Client: I have a nanobody designed against a KTSC domain-containing protein from Ruminococcus sp. AM42-11, possibly just one domain of it.

Target sequence: MKKVYIKFLFITKKVECYKINKRIKDVFNSAVYDQNRRISMAMMEGKKHTTFIFANDEYYFNPWNTYKKQYRQILFDMGMKYYKRYKIDGDKISWD

Starting nanobody: QVQLQESGGGLVQAGGSLRLSCAASAASFIDYVMGWYRQAPGKERAAAAAASGDNYSKAADSVKGRFTISRDNAKNTVYLQMNSLKPEDTAVYYCAAVRIGIADTLYWGQGTQVTVSS

How does it sit?

Consultant: All structures and binding effects here are computed estimates, untested by experiment. Numbering is sequential along each chain, without an antibody scheme.

The nanobody covers a helical stretch of the target. Binder Val33, Ala50, Tyr56, Ala96 and Leu106 gather around target Met41, Met43 and Met44, while Val98 and Ile100 of CDR3 meet target Ser40. The framework's Tyr37 hydrogen-bonds to the target backbone. Binder Asp54, Lys58 and Asp104 form salt bridges with target Arg37, Glu45 and Arg85, respectively.

Client: What does G101R do? That CDR3 glycine has no steady target contact.

Consultant: The swap is predicted to be tolerated, with no clear gain, so the start remains the running best. Arg101 hydrogen-bonds to target Asn36 through its backbone, and neighboring residues add packing, apparently to little effect.

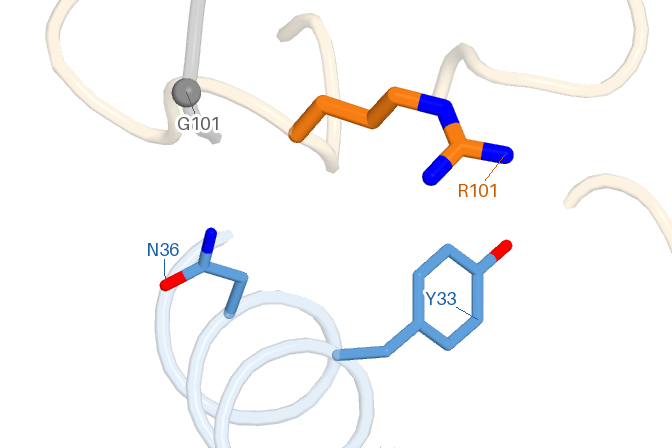
G101R near target Tyr33 and Asn36, with the old binder laid onto the new pose, the old residue gray, the new orange and the target's residues blue. Only one of the repeated predictions is pictured each time, with dashes for its possible hydrogen bonds; the text follows the consensus of the predictions, so the two can differ.

Client: And D54S, in CDR2, where the aspartate pairs with target Arg37?

Consultant: The modelled interaction is about unchanged, and the running best stays. Ser54 hydrogen-bonds to Arg37, which suggests that a neutral polar partner can stand in for the salt bridge.

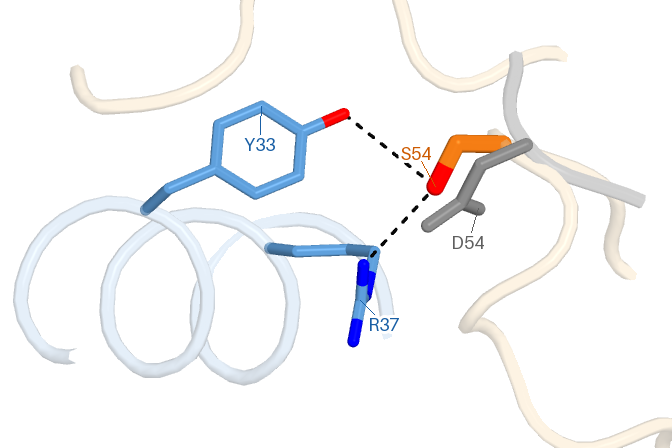
D54S beside target Tyr33 and Arg37.

Client: What about G53D/A103P? Neither Gly53 in CDR2 nor Ala103 in CDR3 touches the target steadily.

Consultant: This variant outperforms the start in silico and becomes the running best. Asp53 forms a salt bridge with target Arg37 and a hydrogen bond to target Tyr33. Pro103 rests against target Asn36, Ile39 and Ser40, and its ring may stiffen the loop. Both changes look useful, but arriving together, neither can take the credit alone.

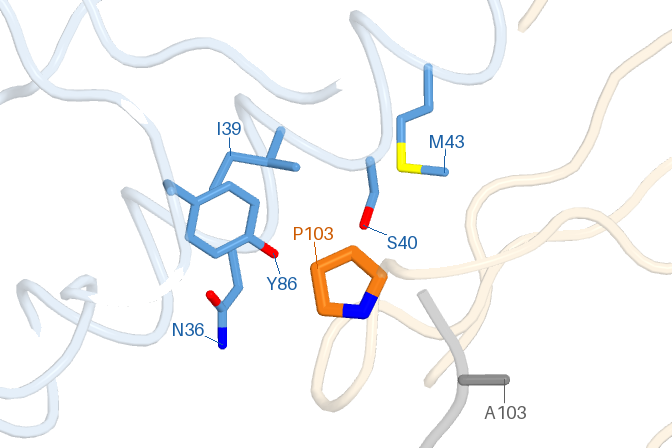
A103P with target Asn36, Ile39, Ser40, Met43 and Tyr86, the old binder laid onto the new pose.

Client: Binder Ser52, in CDR2, now lies against target Met41. How does S52A fare?

Consultant: The modelled interaction gets weaker, so serine stays. Ala52 has no steady contact, and binder Tyr37, Val98 and Leu106 lose contacts with target Met43. The hydroxyl may help position CDR2, with consequences across the interface.

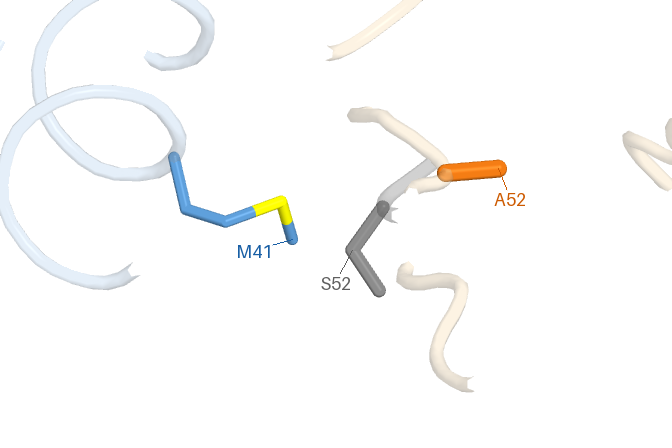
S52A next to target Met41.

Client: Consider A97W/V98Q in CDR3. Ala97 grazes target Met44, and Val98 packs against target Ser40 and Met43.

Consultant: The pair is predicted to be severely damaging and is dropped. No reliable binding arrangement emerges, leaving no new contacts to read. Tryptophan's bulk or glutamine's polarity near the methionines could be responsible.

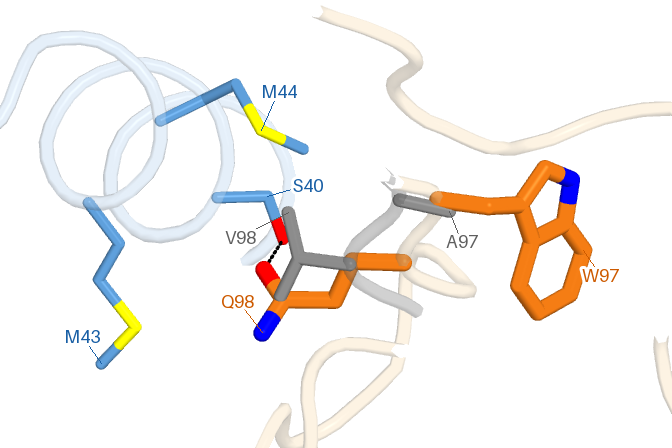
A97W/V98Q with target Ser40, Met43 and Met44.

Client: Further along CDR3, Asp104 only brushes target Met43, while Leu106 leans on it. What happens with D104E/L106T?

Consultant: It underperforms badly in silico and is not kept. The model cannot place it with confidence. Shorter, more polar threonine might leave Met43 poorly covered, but the longer glutamate could also be at fault.

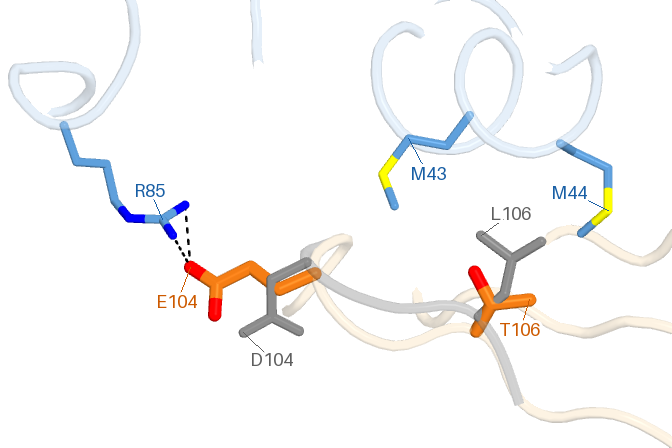
D104E/L106T with target Met43, Met44 and Arg85.

Client: How about A51L? That CDR2 alanine hardly reaches target Met41.

Consultant: The modelled interaction gets much stronger, making this the running best. Leu51 hardly reaches Met41 either, so its own contacts don't explain the gain. Binder Lys58, however, now packs against Met41, giving up its salt bridge with target Glu45 and moving clear of the like-charged target Lys47. Perhaps leucine reseats CDR2 from within the nanobody.

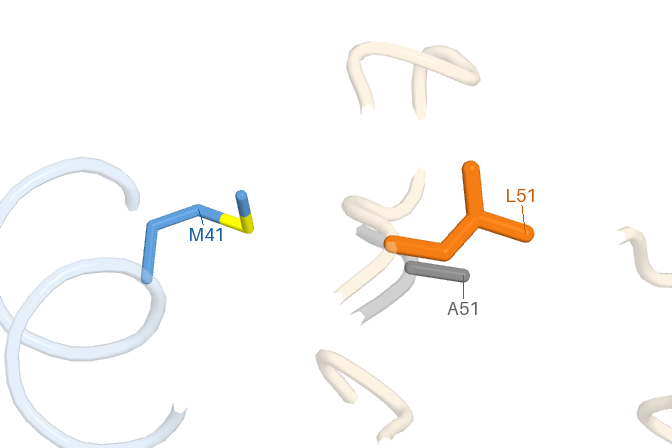
A51L near target Met41.

Client: With Leu51 in place, Ser52 touches target Arg37 and Met41. What does S52V give?

Consultant: Valine is predicted to be highly damaging and is discarded. It keeps the Arg37 contact, but it and binder Val33 both lose Met41, and Asp53 loses its hydrogen bond to target Tyr33. Since alanine also falls short, this position may need serine's combination of small size and a hydroxyl.

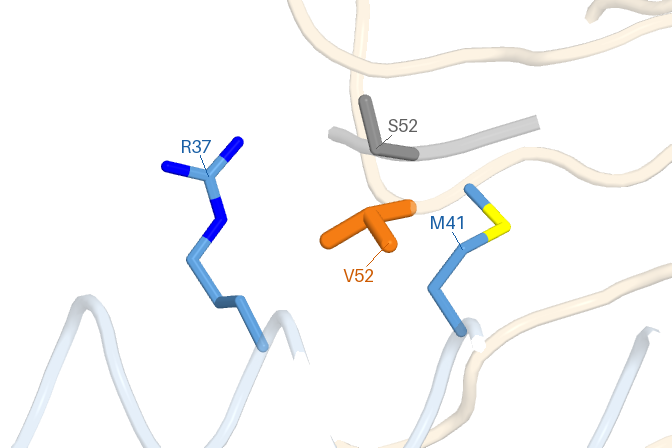
S52V with target Arg37 and Met41.

Client: Binder Val98 now contacts target Ser40, Met43 and Met44. And with V98L?

Consultant: That variant underperforms the running best in silico, so valine remains. Leu98 retains Ser40 and Met43 but loses Met44. Binder Tyr37 loses hydrogen bonds to the backbone of target Met43 and Gly46, and Ile100 loses its bond to target Asn36. The longer side chain probably nudges the surfaces apart.

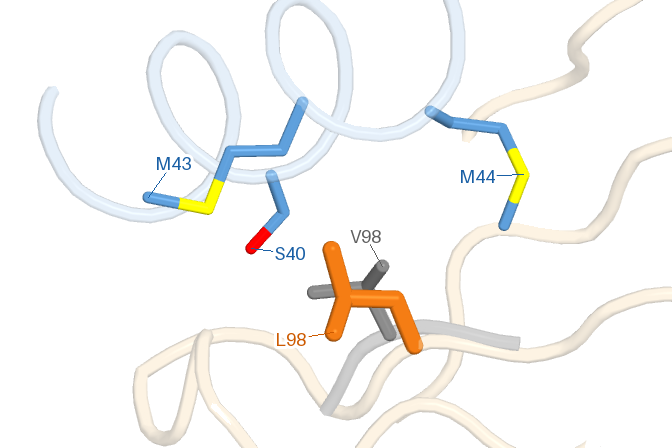
V98L with target Ser40, Met43 and Met44.

Client: What of I100R? This CDR3 isoleucine packs against target Tyr33 and Asn36, and its backbone hydrogen-bonds to Asn36.

Consultant: The modelled interaction gets much weaker, and the swap is left behind. Arg100 only skims Asn36, while binder Asp53 loses its salt bridge with target Arg37. A long, positive side chain so close to that arginine may disturb its pairing with CDR2.

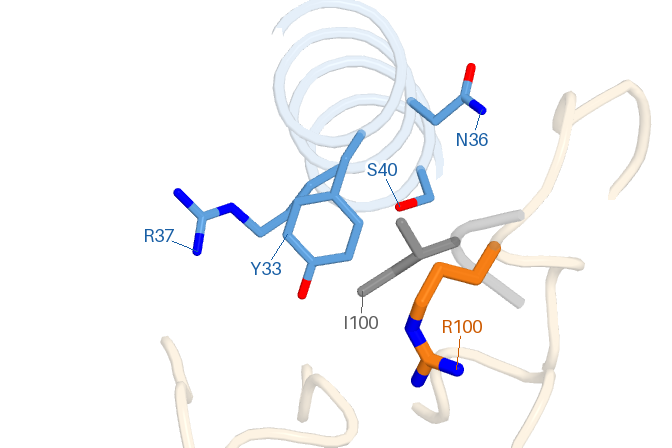
I100R with target Tyr33, Asn36, Arg37 and Ser40.

Client: Ala50, in CDR2, sits against target Met41 and Met44. How does A50E do?

Consultant: Glutamate is predicted to be very damaging, so alanine stays. The variant has no dependable placement on the target. It would likely force a larger, charged group between hydrophobic side chains, where it could neither fit nor stay hydrated.

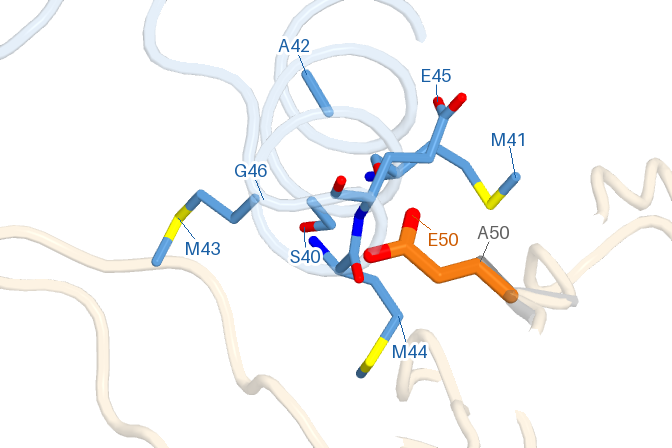
A50E laid onto the earlier design's pose, with target residues Ser40 through Gly46.

Client: Take S52T/D54W. Ser52 touches target Arg37 and Met41, and Asp54 both packs and pairs with Arg37.

Consultant: In silico it underperforms by a wide margin, and neither swap is kept. Thr52 holds only Met41, Trp54 lies against Arg37 without a salt bridge, and CDR3 loses contacts with target Asn36. Since serine is tolerated at 54, lost charge alone seems an unlikely cause. Added bulk at either position is more plausible.

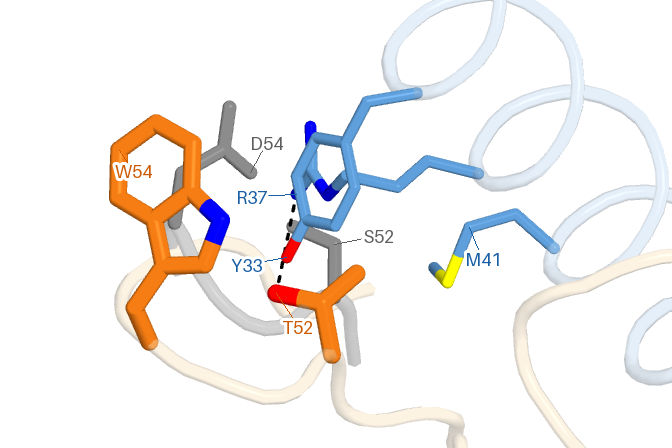
S52T/D54W with target Tyr33, Arg37 and Met41.

Client: What about I100A, shortening the residue that contacts target Tyr33 and Asn36?

Consultant: It is predicted to be tolerated, though isoleucine stays in the running best. Ala100 uses its backbone to hydrogen-bond with target Arg37 and Ser40, and the backbone of binder Arg99 also bonds to Ser40. These may offset the lost packing. Arginine's trouble here therefore probably comes from the charge or length it adds.

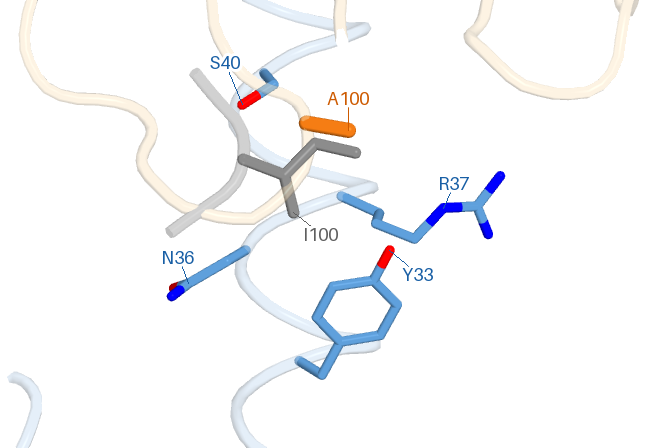
I100A with target Tyr33, Asn36, Arg37 and Ser40.

Client: Tyr56 of CDR2 rests on target Met41. What is the effect of Y56L?

Consultant: The modelled interaction holds about level, and the running best is unchanged. Leu56 makes only glancing contact with Met41. The aromatic ring seems dispensable, perhaps because other binder residues already cover that methionine.

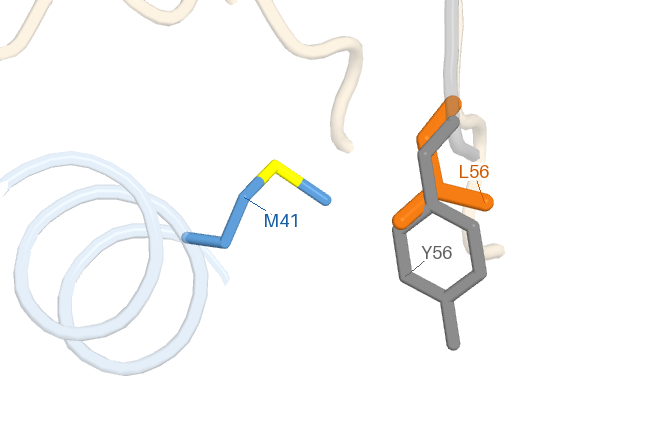
Y56L beside target Met41.

Client: And D53P? The aspartate hydrogen-bonds to target Tyr33 and pairs with target Arg37.

Consultant: The modelled interaction gets far weaker, so aspartate is retained. Pro53 makes neither bond and just grazes Tyr33, while binder Tyr56 shifts from target Met41 to Arg37. The lost polar contacts probably matter, although proline may also distort the loop.

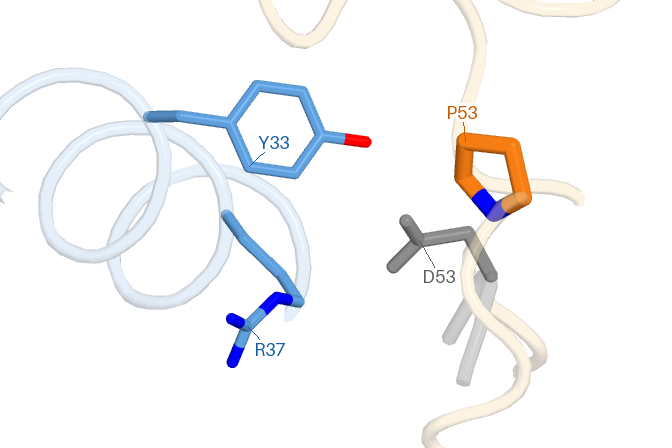
D53P with target Tyr33 and Arg37.

Client: What does G101R do on the current design, where Gly101 already makes a backbone hydrogen bond to target Asn36?

Consultant: Here it is predicted to be advantageous and joins the running best. Arg101 keeps that bond and packs against target Tyr33, which also gains a hydrogen bond from binder Asp31 in CDR1. The same swap makes no clear difference on the starting design, so the intervening changes may position the loop to let arginine lie along the ring.

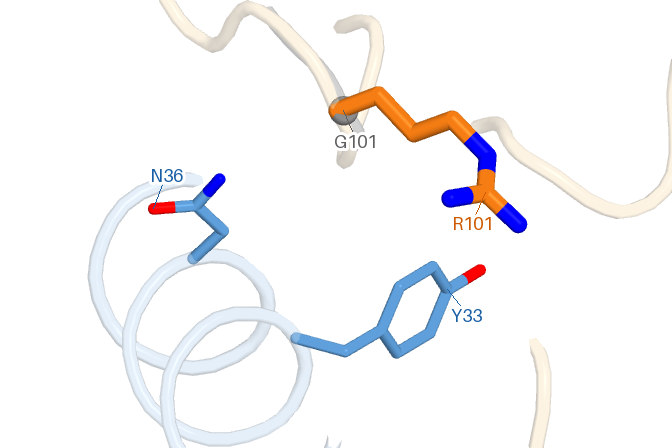
G101R with target Tyr33 and Asn36.

Client: How about G35Y? This CDR1 glycine is only just in touch with target Met44.

Consultant: Tyrosine underperforms heavily in silico and is not adopted. The model finds no trustworthy way to seat the variant. Glycine's lack of a side chain probably leaves room for Met44, room that an aromatic ring would fill.

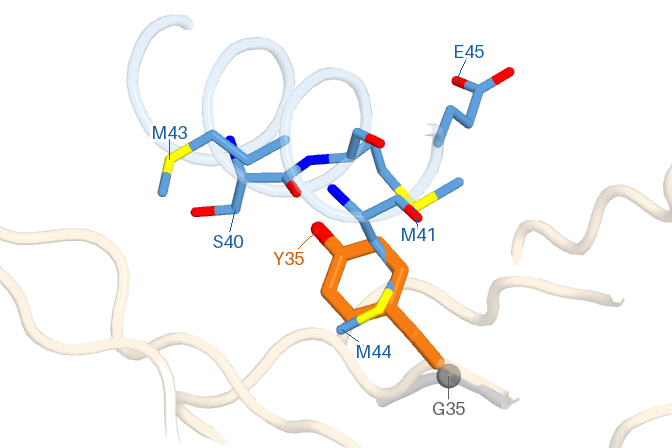
G35Y laid onto the earlier design's pose, with target Ser40, Met41, Met43, Met44 and Glu45.

Client: Which design comes out best overall?

Consultant: The one carrying A51L/G53D/G101R/A103P. It far outperforms the start in silico, and its interface is modelled with confidence.

Final nanobody: QVQLQESGGGLVQAGGSLRLSCAASAASFIDYVMGWYRQAPGKERAAAAALSDDNYSKAADSVKGRFTISRDNAKNTVYLQMNSLKPEDTAVYYCAAVRIRIPDTLYWGQGTQVTVSS

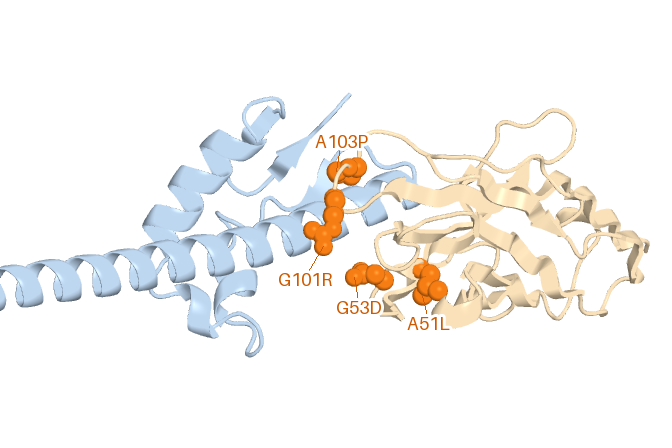
The whole final complex, with the target pale blue, the binder pale orange and side chains that differ from the start as orange spheres.

Client: So what does this target want from a binder?

Consultant: The predictions favor a snug, nonpolar surface around target Met41, Met43 and Met44. Binder Val33, Ala50, Ala96, Val98 and Leu106 supply it, Gly35 appears to leave space, and Tyr37 hydrogen-bonds to the target backbone. Leucine is strongly favored at binder position 51, probably for an indirect reason.

Near target Arg37, they favor serine at binder position 52, aspartate at 53, and a small polar or acidic residue at 54. Against target Tyr33, Asn36 and Ile39, the best design offers CDR3 backbone hydrogen bonds, Pro103 and Arg101, the arginine helping only once the other swaps are present. There is some latitude elsewhere in the binder, with leucine tolerated at 56 and alanine at 100.

The changes to avoid, on these predictions, are added bulk or charge facing the methionines, replacement of Ser52, proline at 53 and arginine at 100.